Target, a Trm112 family protein from Nitrospirota: MRPENTSTGKGEIAADLLAILCCPETKQEVCLLDQTIVERLNKRISKGELKTKGGRPVTEQIDGGLLRTDRTVAYPIRDQIPIMLIEEGIILEKSDLSSI

Starting design, a 93-residue minibinder: SNNLKFPLSKKDRREAINFVKIFVKYMDKKKPKVTEKDLEDLAKKLEKTKTAEEFLKVVEKDVKKLPLDSDKKKLDVIRAAKNLLLAYYVAQQ

The two are predicted to dock like this:
């Protein structure tokens, strides 16, 4: 069978996978972060400024993210893999999500 | 866990099987060793389960048998499956 996302970037996931995912902690729906926001988060990651819900600094770059609807936590996507582990949720600040 | 003793609907079981298969394929993509037969055999065993607890027990036992190239990858698949099943539990409360 052919995959549905034949040209998907590393920060994207197949639509059928996205449709079944939700926050494992709160059951909130998730949506893909815009790539501009991903780039902003990666700058903060390189400065050691982001932390996970597990209490550890985020040390690896992300390719994308899945934002839960309360906009306070995003789950990383690395190499098309959504890391749906509660302790790996990245704690966001309001400024991380501003459009400018 | 007591939180996982709930029955899985046919729809939820099918979705959870798809999630596990996709997650395993991504974990195996760098040096692929997991065959389509391995995934089909795993899916057949998961289709026979009735509860989330039974589902997770099969994942725990059979993912460990897969030729994934590290114990961390096996554990990450198992924990992601558990988190999905717990999300189904929360949605039913």
């Amino acid at each position: 069978m052919r995959p549905e996302n034949t040209s998907t970037g590393k920060g994207e996931i197949a639509a059928d996978l996205l449709a079944i995912l939700c926050c494992p902690e709160t059951k909130q729906e998730v949506c893909l972060l815009d790539q501009t926001i991903v780039e902003r988060l990666n700058k903060r990651i390189s400065k050691g400024e982001l932390k996970t819900k597990g209490g550890r600094p985020v040390t690896e770059q992300i390719d994308g993210g899945l934002l839960r609807t309360d906009r306070t936590v995003a789950y990383p996507i690395r190499d098309q893999i959504p890391i749906m582990l509660i302790e790996e949720g990245i704690i966001l600040e309001k400024s991380d999500l501003s459009s400018i | 866990s007591n939180n996982l003793k709930f029955p899985l609907s046919k729809k939820d079981r099918r979705e959870a099987i798809n999630f596990v298969k996709i997650f395993v394929k991504y974990m195996d993509k760098k040096k692929p060793k997991v065959t389509e037969k391995d995934l089909e055999d795993l899916a057949k065993k998961l289709e026979k389960t009735k509860t989330a607890e039974e589902f997770l027990k099969v994942v725990e036992k059979d993912v460990k048998k897969l030729p994934l190239d590290s114990d961390k990858k096996k554990l990450d698949v198992i924990r992601a499956a558990k988190n999905l099943l717990l999300a189904y539990y929360v949605a039913q409360q």

The target site combined a helical stretch carrying Asp16, Leu17 and Ile20 with loops bearing hydrophobic residues such as Leu21, Ile81, Ile83 and Leu85. Glu60, Asp79 and Glu87 added further negative charge. All structures and binding outcomes here came from prediction rather than measurement. Each candidate was made by editing the incumbent, the best binder so far.

## Candidate 1

Tyr26 to Asn and Arg79 to Tyr were together expected to reduce affinity. Neither this candidate nor the starting design could be placed reliably on the target, so contacts offered no explanation.

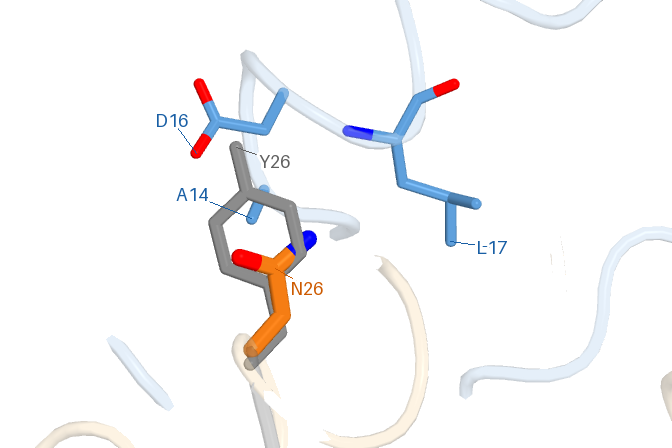
Tyr26 to Asn near target Ala14, Asp16 and Leu17 (blue), with the old binder laid onto the new pose, the old side chain gray and the new orange. Throughout, dashed lines are the polar contacts of just the one model drawn; some don't hold up in repeat predictions, and the text doesn't count them.

## Candidate 2

With Lys29 to Asn and Ala80 to Trp, the modelled interaction got weaker. The binder's placement remained too uncertain to show why, and the starting design stayed the incumbent.

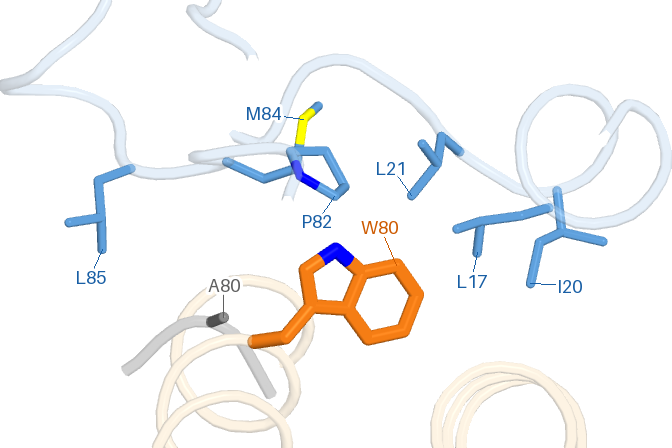
Ala80 to Trp, with target Leu17, Ile20, Leu21, Pro82, Met84 and Leu85.

## Candidate 3

Glu15 to Ile and Arg79 to Glu greatly improved the modelled interface, and both were carried forward. A defined pose emerged: Ile15, on binder helix 1, rested against target Asp16, while Glu79, on helix 4, lay against target Leu85.

Removing a carboxylate near target Asp16 plausibly relieved repulsion and supplied nonpolar surface. Binder Glu79 was harder to rationalize, since it sat near the like charge of target Glu87. Neither edit could be credited alone.

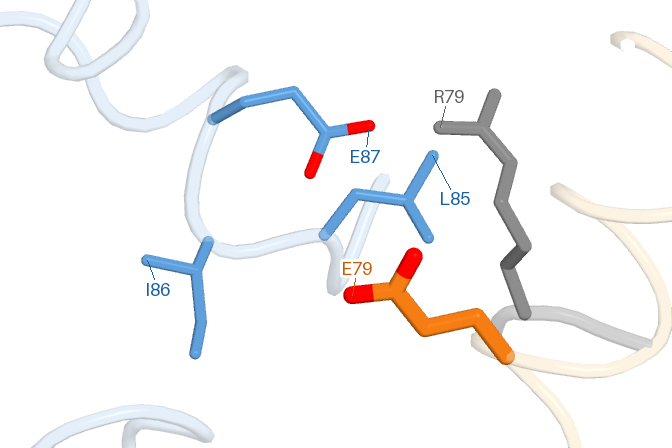
Arg79 to Glu, with target Leu85, Ile86 and Glu87.

## Candidate 4

The binder carrying Arg14 to Tyr and Asp76 to Thr was predicted to bind far worse, and lost its defined pose. Its Arg14 had made no consistent target contact, whereas its Asp76 had touched target Leu85 near Glu87. Removing that like charge might have seemed helpful, and the contacts did not explain the loss.

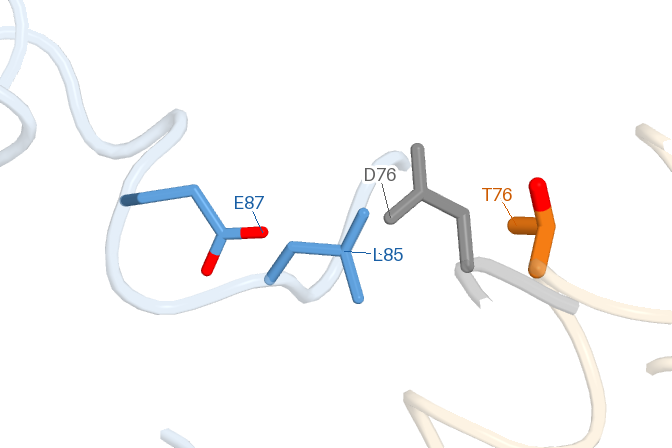
Asp76 to Thr, with target Leu85 and Glu87.

## Candidate 5

Tyr26 to Ser and Tyr88 to Phe made the modelled interaction much weaker, leaving no reliable placement. On helix 1, Tyr26 had lain against target Arg78, Asp79, Ile81 and Ile83; on helix 4, Tyr88 had met target Ile20. Phenylalanine preserved a ring and serine did not, making position 26 the likelier cause.

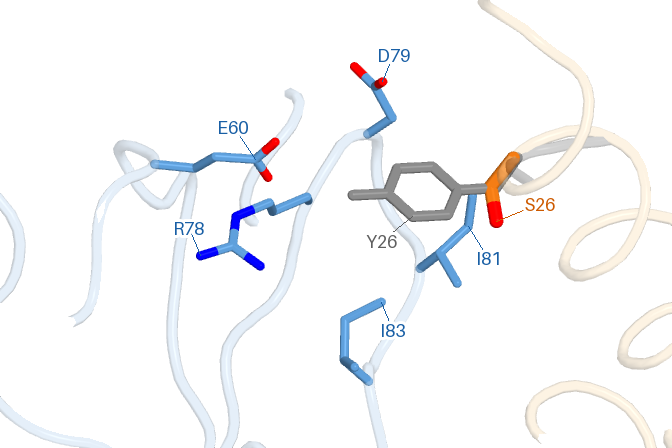
Tyr26 to Ser laid onto the incumbent's pose, with target Glu60, Arg78, Asp79, Ile81 and Ile83.

## Candidate 6

After Asn83 to Ser and Ala87 to Gly, both on helix 4, the modelled interface deteriorated sharply. Serine still met target Pro24 but lost asparagine's hydrogen bond to the target Met84 backbone. Alanine had rested on target Leu21, whereas glycine only grazed Ile20 and Cys22 and may have loosened the helix.

Elsewhere, binder Lys29 lost its salt bridge to target Asp79. Binder Leu86 replaced Val90 against target Lys27, and binder Phe23 reached target Leu85.

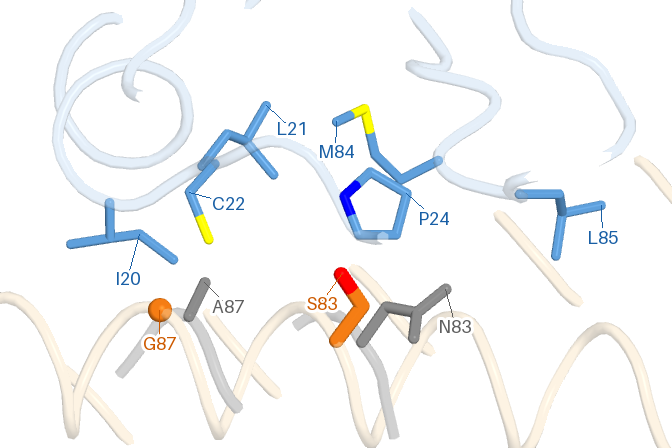
Asn83 to Ser and Ala87 to Gly, with target Ile20, Leu21, Cys22, Pro24 and Met84.

## Candidate 7

Asp76 to Trp with Glu79 to Phe was expected to reduce affinity greatly. Both acids had touched target Leu85 near Glu87, so uncharged rings looked chemically reasonable, yet no dependable pose remained. Their bulk may have been hard to accommodate.

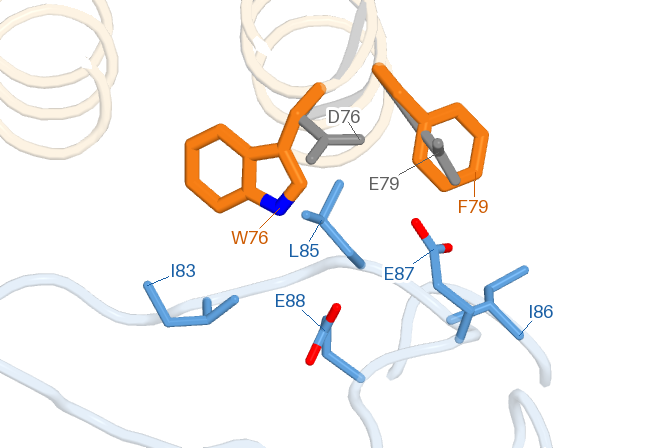
Asp76 to Trp and Glu79 to Phe laid onto the incumbent's pose, with target Ile83, Leu85 and Glu87.

## Candidate 8

The modelled interaction got far weaker with Ile15 to Leu and Ala87 to Arg. Leucine kept the contact with target Asp16 and added Ile20. Arginine spread beyond target Leu21 to Ile20 and Cys22, while binder Val90 left target Lys27. Despite its wider reach, a long, charged side chain probably suited this nonpolar patch poorly.

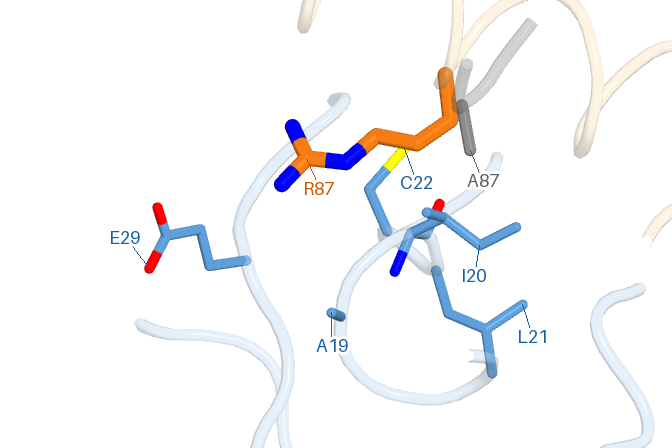
Ala87 to Arg, with target Ala19, Ile20, Leu21, Cys22 and Glu29.

## Candidate 9

Phe19 to Leu and Phe23 to Leu gave a design predicted to bind much worse. On helix 1, Phe19 had covered target Leu17 and Pro82, and Phe23 had met target Ile81 and Ile83. The pose became uncertain, suggesting that hydrophobicity alone could not replace the size or shape of one or both rings.

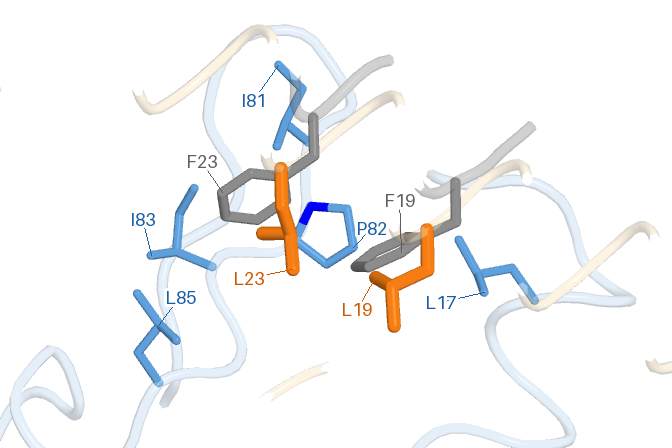
Phe19 to Leu and Phe23 to Leu, with target Leu17, Ile81, Pro82 and Ile83.

## Candidate 10

When Phe19 to Leu was paired with Phe23 to Thr, the modelled interface again deteriorated severely, with no trustworthy pose. Small, polar threonine presumably offered target Ile81 and Ile83 little surface, although the shared edit at binder position 19 could have explained both results.

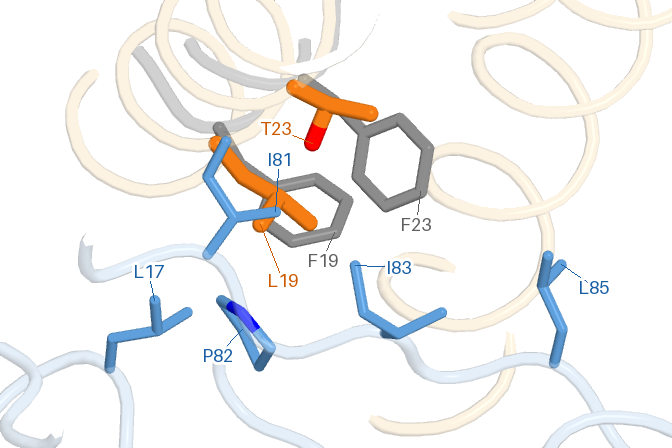
Phe19 to Leu and Phe23 to Thr, with target Leu17, Ile81, Pro82 and Ile83.

## Candidate 11

Arg13 to Lys and Ala87 to Ser left predicted affinity about the same, and neither was kept. Binder position 13 had no consistent target contact before or after. Serine retained alanine's contact with target Leu21 and added a hydrogen bond to the Cys22 backbone, perhaps only repaying the cost of removing its hydroxyl from water.

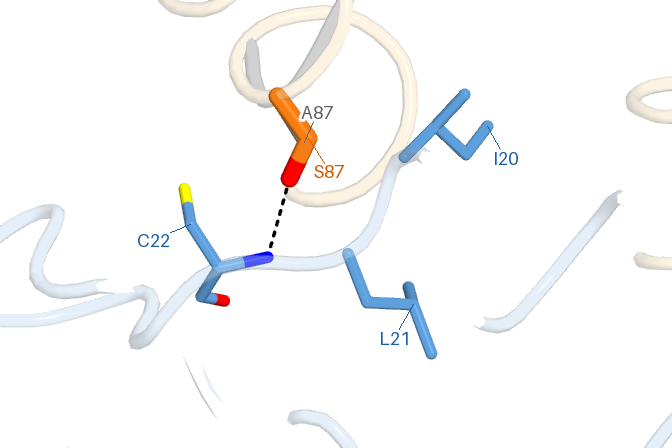
Ala87 to Ser, with target Ile20, Leu21 and Cys22.

## Candidate 12

Phe23 to Val plus Asn83 to Met weakened the modelled interaction greatly. The binder adopted a different pose in which neither new residue steadily engaged the target. Phenylalanine's packing against target Ile81 and Ile83 disappeared, as did asparagine's contacts with target Pro24 and Met84. Valine probably lacked the reach, and methionine had no side-chain amide for hydrogen bonding.

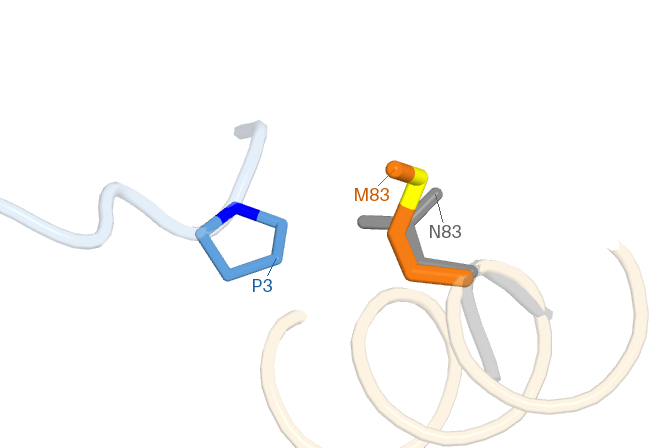
Asn83 to Met, with target Pro3 and the old binder laid onto the new pose.

## Candidate 13

With Tyr26 to Met and Ala87 to Phe, the design was predicted to bind far worse and could not be placed reliably. Methionine removed the ring lying against the target loop around Asp79 and Ile81, while phenylalanine may have crowded target Leu21. Either could have been responsible.

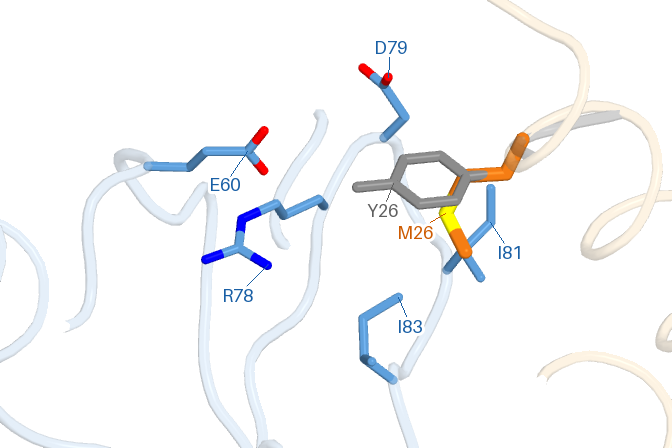
Tyr26 to Met laid onto the incumbent's pose, with target Glu60, Arg78, Asp79, Ile81 and Ile83.

## Candidate 14

Ile22 to Lys and Tyr88 to Met were expected to enhance affinity, and this candidate became the incumbent. Lysine, on helix 1, preserved the contact with target Ile81, and methionine preserved that with target Ile20. Binder Tyr26 gained a hydrogen bond to target Glu60.

Lysine may have combined hydrocarbon packing with a charge suited to the acidic site, and flexible methionine may have fitted more easily. Their contributions were not separated.

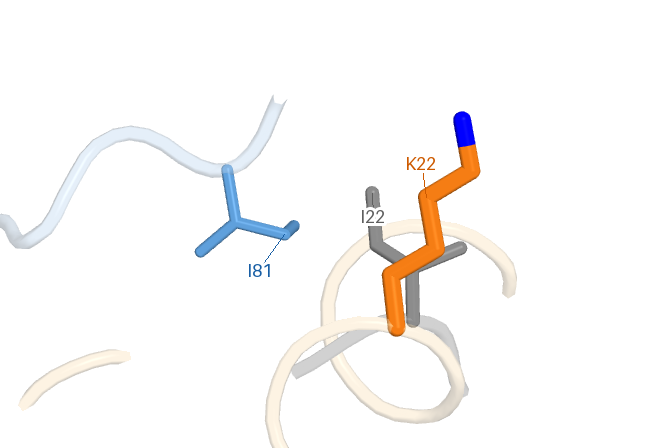
Ile22 to Lys, with target Ile81.

## Candidate 15

The modelled interaction was essentially unchanged by Lys11 to Arg and Ile15 to Leu, so the incumbent stayed. Either side chain at position 11 merely brushed target Asp16. Leucine kept target Asp16 but lost isoleucine's contacts with Leu17 and Ile20, while binder Leu84 replaced Ala87 against target Ile20. This tolerance of leucine pointed to Ala87 to Arg as the likelier problem in candidate 8.

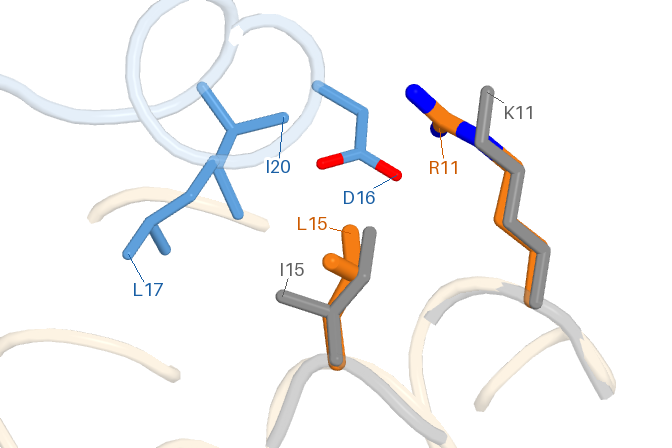
Lys11 to Arg and Ile15 to Leu, with target Asp16, Leu17 and Ile20.

## Candidate 16

Following Lys22 to Gln and Leu84 to Tyr, the modelled interface deteriorated. Glutamine still met target Ile81 but carried no charge. Tyrosine pressed against target Leu17 and Leu21, which leucine had only skimmed. However, binder Ile15 lost target Ile20, and binder Tyr26 lost its hydrogen bond to target Glu60, suggesting that added bulk or lost charge disturbed the fit.

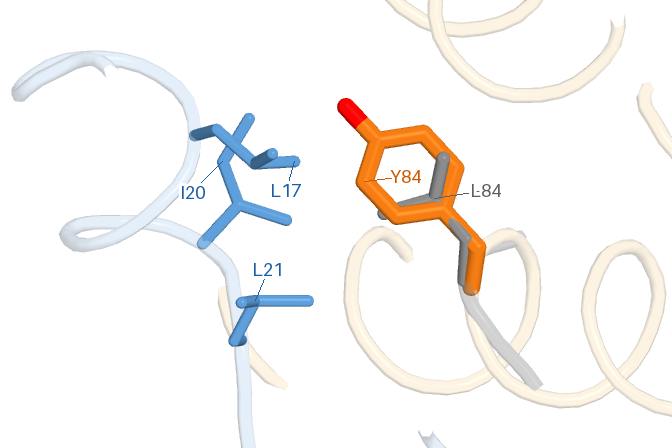
Leu84 to Tyr, with target Leu17, Ile20 and Leu21.

## What the predictions favored

Candidate 14 was best overall and was predicted to bind far better than the start, with a confidently modelled interface. It carried Glu15 to Ile, Ile22 to Lys, Arg79 to Glu and Tyr88 to Met.

Final sequence: SNNLKFPLSKKDRRIAINFVKKFVKYMDKKKPKVTEKDLEDLAKKLEKTKTAEEFLKVVEKDVKKLPLDSDKKKLDVIEAAKNLLLAMYVAQQ

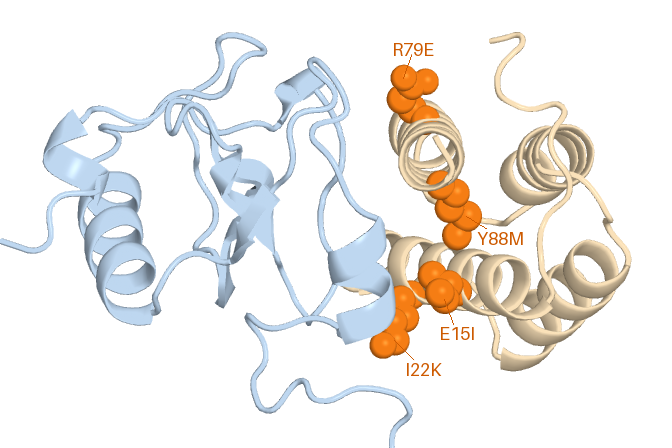
The final complex, with the target pale blue, the binder pale orange and side chains differing from the start as orange spheres.

On binder helix 1, the predictions favored an aliphatic residue at 15 beside target Asp16, and aromatic rings at 19, 23 and 26 against the target loop from Arg78 to Ile83. Lysines suited this region too: Lys22 lay against target Ile81, while Lys29 and the adjoining loop's Lys30 formed salt bridges with target Asp79 and Glu60, respectively.

On helix 4, they favored Asn83 for its hydrogen bond to the target Met84 backbone, alanine or serine at 87 against target Leu21, and nonpolar Met88 and Val90 against target Ile20 and Lys27. Binder Asp76 and Glu79 remained against target Leu85 despite nearby Glu87.

The predictions argued against shrinking the helix 1 rings, replacing Asn83, placing glycine or bulky residues at 87, or adding aromatics at 76, 79 and 84. Because the edits came in pairs, each preference for a single position remained an inference.